Scientist: The target is a bacterial UDP-N-acetyl-D-glucosamine 6-dehydrogenase, possibly just one domain of it: MPEFVVDNTMKLLNEQKKAMNGSKVLLMGVAYKKDIDDMRESPALKVIEHLEKNGAEVIYNDPYVPEFKHNGKEYISVEWEKAIDDADIVLITTDHSCYNYEEMVKRAKIFYDTRNASKDVKNNREKIHKL

The starting binder is a nanobody: EVQLVESGGGLVKPGGSLRLSCAASGFTFSESALAWFRQAPGKEREFVSAIFAKGDTFYADSVKGRFTISRDNAKNSLYLQMNSLRAEDTAVYYCAASGLGGGSSRFDYWGQGTLVTVSS

Structure prediction before any mutation:
Amino acid sequence: MPEFVVDNTMKLLNEQKKAMNGSKVLLMGVAYKKDIDDMRESPALKVIEHLEKNGAEVIYNDPYVPEFKHNGKEYISVEWEKAIDDADIVLITTDHSCYNYEEMVKRAKIFYDTRNASKDVKNNREKIHKL
Amino acid sequence: EVQLVESGGGLVKPGGSLRLSCAASGFTFSESALAWFRQAPGKEREFVSAIFAKGDTFYADSVKGRFTISRDNAKNSLYLQMNSLRAEDTAVYYCAASGLGGGSSRFDYWGQGTLVTVSS
């Protein structure tokens, strides 16, 4: 699953003539489940590992996980509203209910939704890429 | 080799101010994300503040409005202005840099730390 998500991310970037190496990925959610702060067994950790192995610059937002440690590295949550315009792709990995998905889809250059979090988005649906 | 050297720590009374500095070398400073973390006795290291290469800043809730992060790319230096200090701000403060690009929120390189003690 994480490898499939990363392969599809690379494909989507490639369709915009961007290599994953050097691309900026905004990852939305790292918690194991929506609306909780638990990261145990979270697929997001493996997605981050694979993205970084391919040279991506990963930024994440999770209002329930303000920071985490993984493999001796320290990660911090950023305000997605500050980061989204500079991101080459927005990748939804946890479908937190507090997220404004309509605005994310509108502002994202590429929007990759692995959780069907965008099911109720009304506008800009042509920009939505699903798992 | 990446080097990060913190300075400016010391003893200060509650309500006081300190300015921490971090001198950096061994990487392209202007293209890197930078941060301050801290570790109080008996606790895990925790995030304090970050600044991205493009100038965006981020703060832990416990320090918002009291601490200000800044960078000077000409001097390869990172700063933390700490105002309205409280006893709970007592910690070793670490400068950190990302091993990835300037928009990454992952921090890989660390200084040795500078001690800040807030006490009457």

Where does it sit?

Colleague: Along the target's strands and neighbouring helices. Numbering is sequential along each chain, with no antibody scheme. The binder's CDR3 loop pairs its backbone with target Val58, Glu74 and Ile76, while CDR2 lies against target Ile59, Val78, Lys82 and Asp86. The framework also meets target Glu67, Glu74 and Ile76. All structures and outcomes here are computed predictions, with no binding measured.

Scientist: Call the best design so far the reference. Is the binder worse after the mutation D56F?

Colleague: No, it is predicted to bind better, and becomes the reference. Binder Asp56 in CDR2 only grazes target Lys82, and phenylalanine just brushes target Lys82 and Asp86. Elsewhere, binder Phe58 gains contact with target Glu79, and binder Ser104 with target Glu57. Removing a negative charge near an acidic residue may help the loops settle.

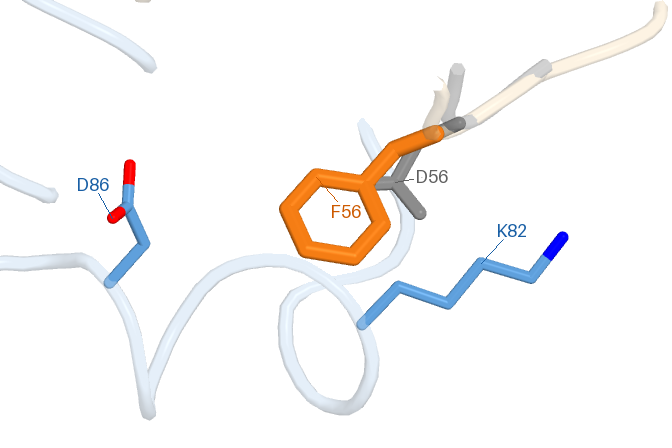
D56F beside target Lys82 and Asp86, with the old side chain gray, the new one orange and target residues blue. The close-ups each come from a single predicted structure, whose polar contacts are dashed; only those that persist from model to model count as bonds in the text.

Scientist: What is the verdict on F107N: tighter, looser or the same?

Colleague: Much looser, by prediction. Binder Phe107 in CDR3 makes a backbone hydrogen bond with target Glu74 and rests against target Ile76. With asparagine, no reliable pose emerges. A small polar amide probably cannot cover that hydrophobic isoleucine as the ring does.

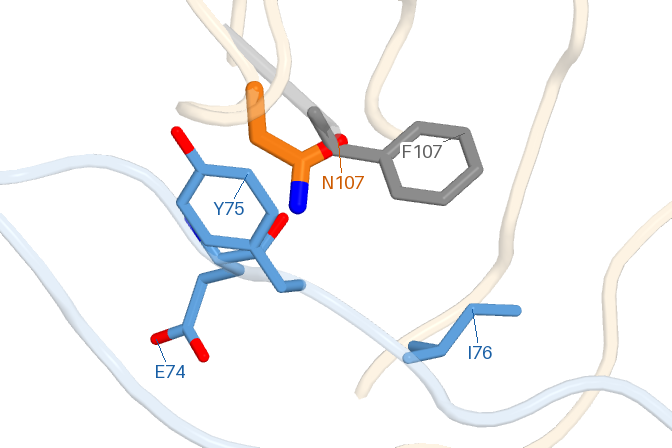
F107N laid onto the reference pose, with target Glu74, Tyr75 and Ile76.

Scientist: Is R106Y likely to strengthen binding?

Colleague: No, it is expected to weaken it greatly. Binder Arg106 lies against target Glu52, Lys73 and Tyr75, forming a salt bridge with the glutamate. Tyrosine would remove the like-charge encounter with that lysine, but also the bridge, which may matter more. The design has no dependable pose.

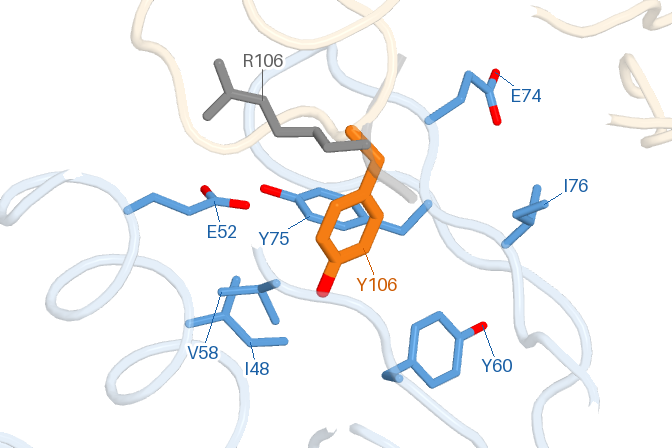
R106Y laid onto the reference pose, with target residues including Glu52, Tyr60 and Tyr75.

Scientist: Does K54Y make a worse binder than the reference?

Colleague: Yes, far worse in the prediction. Binder Lys54 in CDR2 touches target Asp86 and forms a salt bridge with it, despite the positive target Lys24 nearby. The tyrosine design cannot be placed with confidence, and either lost charge or added bulk could be responsible.

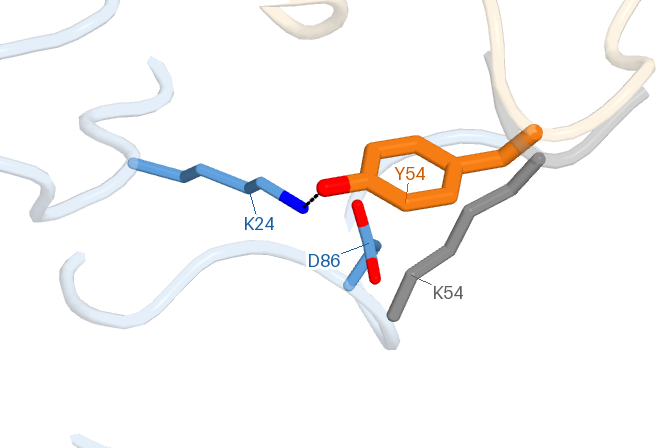
K54Y beside target Lys24 and Asp86.

Scientist: Tighter, looser or the same with R106V?

Colleague: Predicted binding is much looser, with no trustworthy pose. Valine is short, branched and neutral, so it presumably loses both the arginine's reach along target Tyr75 and its pairing with target Glu52.

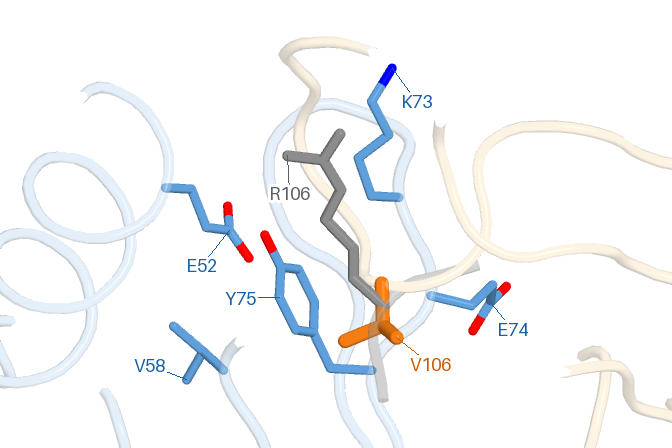
R106V laid onto the reference pose, with target residues including Glu52, Lys73 and Tyr75.

Scientist: Is F107G likely to help?

Colleague: No, modelled binding falls sharply and the pose is uncertain. Glycine could in principle keep the backbone bond to target Glu74, but it has no side chain to lay on target Ile76, and may make the loop too flexible.

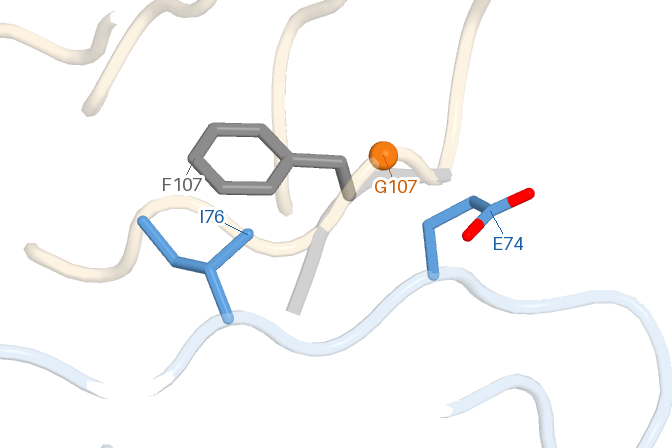
F107G laid onto the reference pose, with target Glu74 and Ile76.

Scientist: Is the binder worse after F56R?

Colleague: Yes, it is predicted to be far worse, with no reliable placement. Binder Phe56 only skims target Lys82 and Asp86, so those contacts hardly explain the drop. A long, positive side chain may be unwelcome beside that lysine, a problem neither aspartate nor phenylalanine poses.

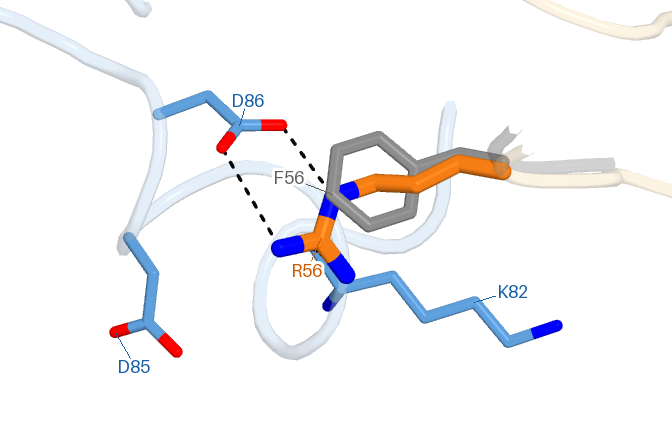
F56R near target Lys82, Asp85 and Asp86.

Scientist: And the verdict on R106L?

Colleague: Much looser, as computed. Leucine reaches further than valine and might mimic the arginine's hydrocarbon stem against target Tyr75, but it offers target Glu52 no charge. No convincing pose results, suggesting that hydrophobic contact alone is insufficient here.

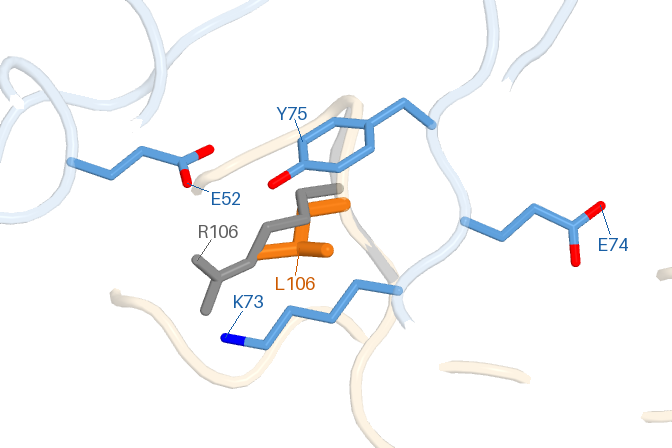
R106L with target Glu52, Lys73, Glu74 and Tyr75.

Scientist: Should F107L strengthen binding?

Colleague: No, a large loss is predicted, and the complex is uncertain. Leucine keeps the position hydrophobic, so the contact with target Ile76 seems to depend on the size or flat face of the binder's ring too.

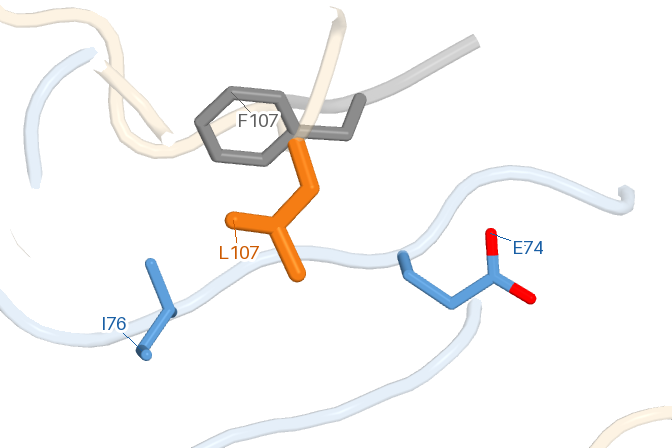
F107L beside target Glu74 and Ile76.

Scientist: Does G101H leave the binder worse than the reference?

Colleague: Yes, much worse by prediction. Binder Gly101 in CDR3 makes only glancing contact with target Glu57, and histidine yields no dependable pose. The contacts do not explain this, though the loop may need glycine's small size or backbone freedom.

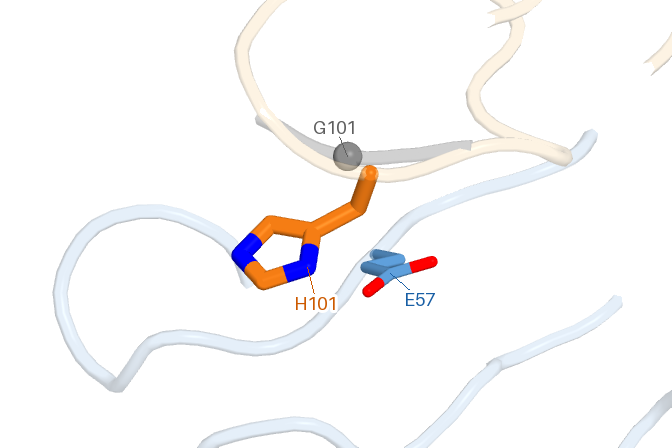
G101H near target Glu57.

Scientist: Tighter, looser or the same with G103F?

Colleague: Much tighter in the prediction, and this design becomes the reference, keeping D56F. Binder Gly103 offers just a backbone hydrogen bond to target Glu57. Phenylalanine retains it, adds backbone pairing with target Val58, and nestles among target Lys24, Val25, Glu57, Ile59, Ala83, Asp86 and Ala87. It appears to fill a pocket lined by hydrophobic residues and the stems of charged ones.

Binder Phe56 now also rests on target Ile59 and Ala83, and binder Gly102 gains a backbone hydrogen bond to target Glu57. Binder Ser104 loses its contact with that glutamate, and binder Lys54 its salt bridge to target Asp86, so that bridge seems dispensable in this design.

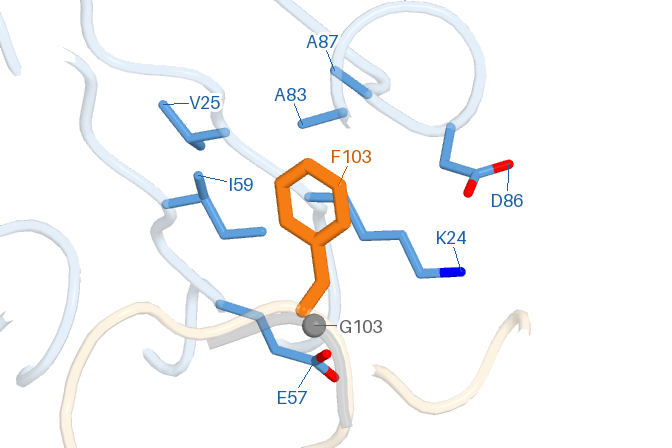
G103F among target Lys24, Val25, Glu57, Ile59, Ala83, Asp86 and Ala87.

Scientist: Is F103K likely to improve on that?

Colleague: No, it is expected to bind far more weakly, and has no reliable pose. Target Glu57 and Asp86 might attract a lysine, but it would give up the ring's broad contact and probably bury a charge near target Ile59 and Lys24.

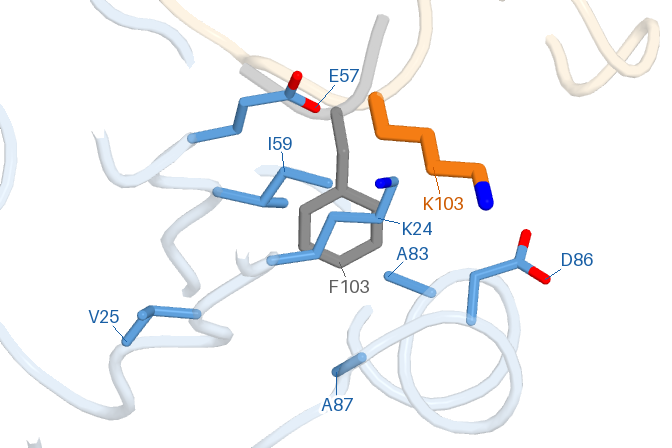
F103K with target residues including Lys24, Glu57, Ile59 and Asp86.

Scientist: Is the binder worse after F107Y?

Colleague: Yes, it is predicted to bind worse, though the pose survives. Tyrosine keeps the backbone bond to target Glu74 and the contact with target Ile76. However, binder Phe56 loses contact with target Ile59, and binder Phe58 with target Ser77. Accommodating the hydroxyl may shift the binder enough to disturb CDR2.

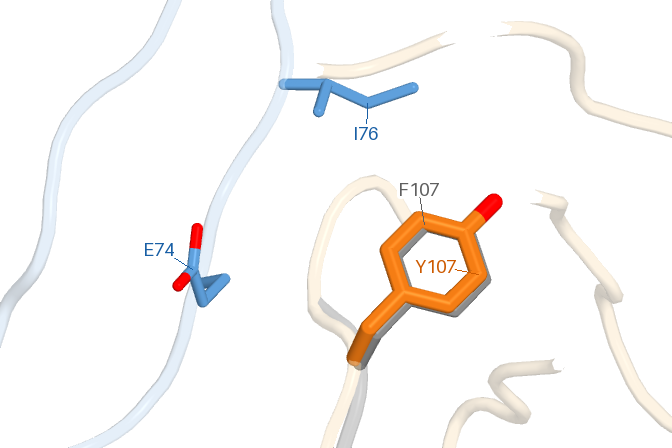
F107Y beside target Glu74 and Ile76.

Scientist: What is your verdict on R106W?

Colleague: Much looser, as modelled, without a credible pose. Tryptophan offers plenty of surface for target Tyr75, but like tyrosine, valine and leucine, it cannot form a salt bridge with target Glu52. That shared loss is the simplest explanation.

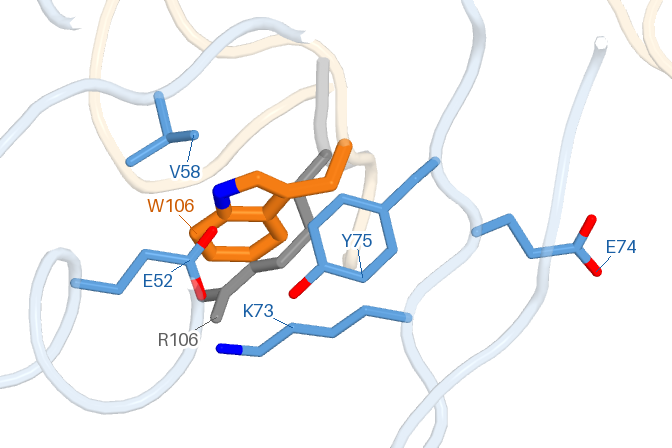
R106W with target residues including Glu52, Lys73 and Tyr75.

Scientist: With binder Phe103 in place, is F107N likely to strengthen binding?

Colleague: No, the prediction is again far weaker, with no secure placement. The added pocket contacts apparently cannot make up for taking the ring off target Ile76.

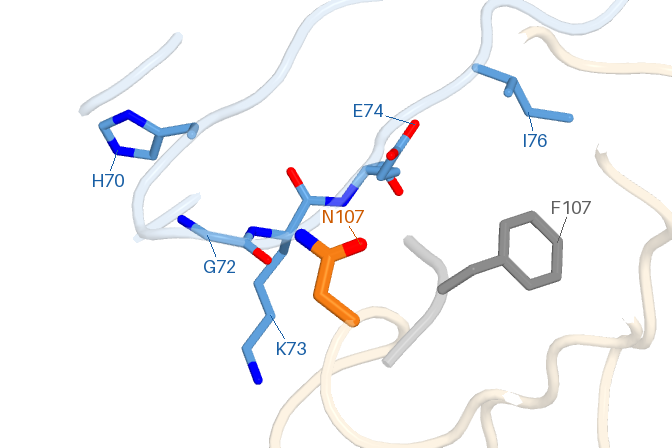
F107N laid onto the reference pose, with target residues including Lys73, Glu74 and Ile76.

Scientist: Does F103V give a worse binder than the reference?

Colleague: Yes, far worse as computed. Valine touches only target Ile59 and Asp86, and the position loses its backbone bonds to target Glu57 and Val58. Binder Phe52 and Phe56 both come off target Ile59. Binder Lys54 trades packing against target Asp86 for a salt bridge, and binder Phe58 meets target Lys82, but these do not compensate. Valine is probably too short to fill the pocket.

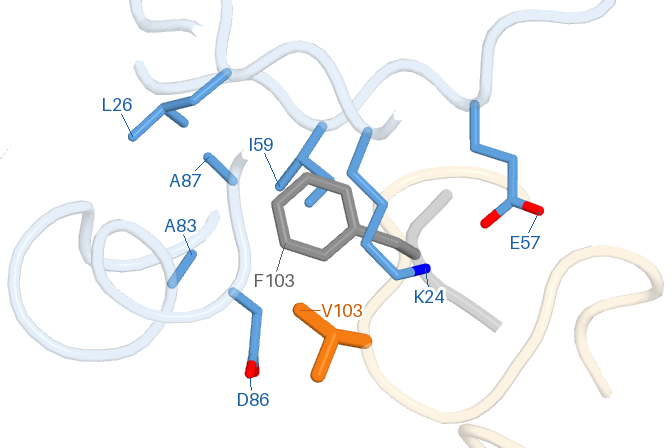
F103V with target residues including Lys24, Leu26, Ile59 and Asp86.

Scientist: Tighter, looser or the same with F103Q?

Colleague: Much looser is the prediction. Of the ring's contacts, glutamine keeps only target Lys24. Binder Phe56 leaves target Ile59 and Ala83, while binder Phe58 swaps target Ser77 for Lys82. The bridge from binder Lys54 to target Asp86 returns, again without rescuing the design. A flexible polar chain seems a poor substitute for the ring.

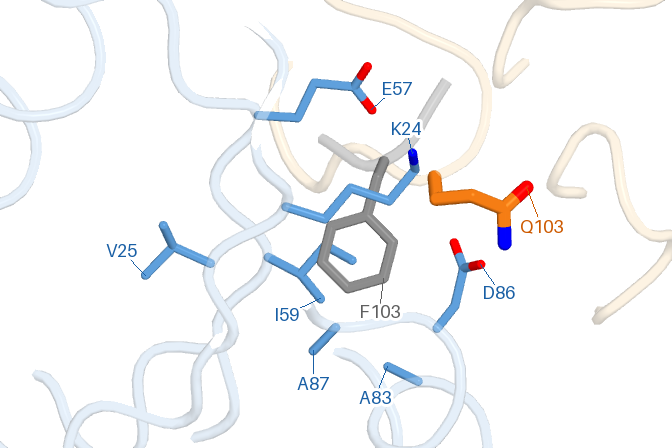
F103Q with target residues including Lys24, Glu57, Ile59 and Ala83.

Scientist: Is F58H likely to strengthen binding?

Colleague: Yes, stronger binding is predicted, and the mutation is kept. Binder Phe58 lies against target Ser77, Val78 and Glu79. Histidine keeps its packing against that glutamate and hydrogen bonds to it and to the serine's backbone. Binder Phe56 picks up target Val78, while binder Lys64 loses a salt bridge to target Glu79. A ring able to hydrogen bond plausibly suits this partly polar loop better.

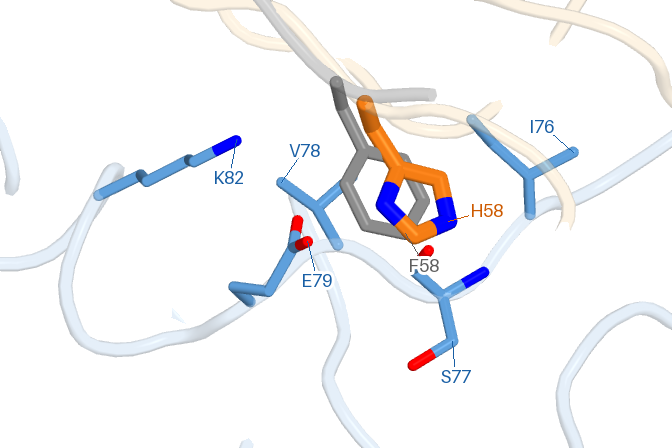
F58H with target Ile76, Ser77, Val78, Glu79 and Lys82.

Scientist: Which design is best overall?

Colleague: The one carrying D56F, G103F and F58H. It is predicted to bind far better than the start, and its interface is modelled with confidence: EVQLVESGGGLVKPGGSLRLSCAASGFTFSESALAWFRQAPGKEREFVSAIFAKGFTHYADSVKGRFTISRDNAKNSLYLQMNSLRAEDTAVYYCAASGLGGFSSRFDYWGQGTLVTVSS

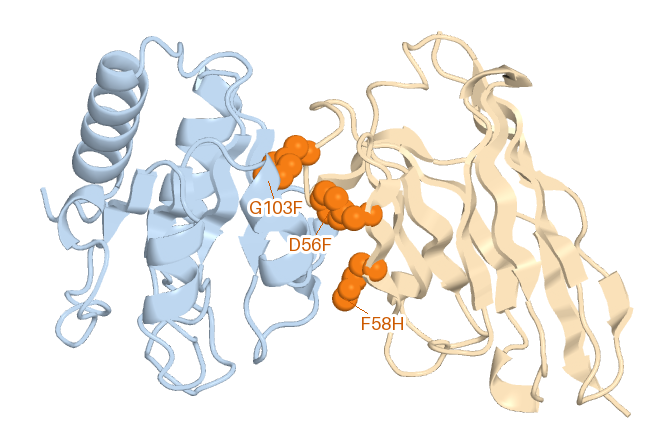
The final complex, with the target pale blue, the binder pale orange and the side chains changed by D56F, F58H and G103F as orange spheres.

Scientist: So what does this target want from a binder?

Colleague: The predictions favor a CDR3 that pairs its backbone with the target's strands and anchors itself with well-matched side chains. Binder position 103 does best with phenylalanine in the pocket around target Val25, Ile59 and Ala83. Binder 106 favors arginine, reaching target Glu52, and binder 107 favors phenylalanine over target Ile76, where even an added hydroxyl costs something.

In the binder's CDR2, they favor a hydrophobic ring at 56, near target Ile59 and Val78, and a hydrogen-bonding histidine at 58, facing target Ser77 and Glu79. The framework contacts persist, but no mutation tests them.

They disfavor small, polar or charged replacements at binder 103, neutral ones at 106 and nonaromatic ones at 107, along with arginine at 56. Binder Lys54 and Gly101 look worth keeping, though each is tested by just one substitution, made before the pocket is filled.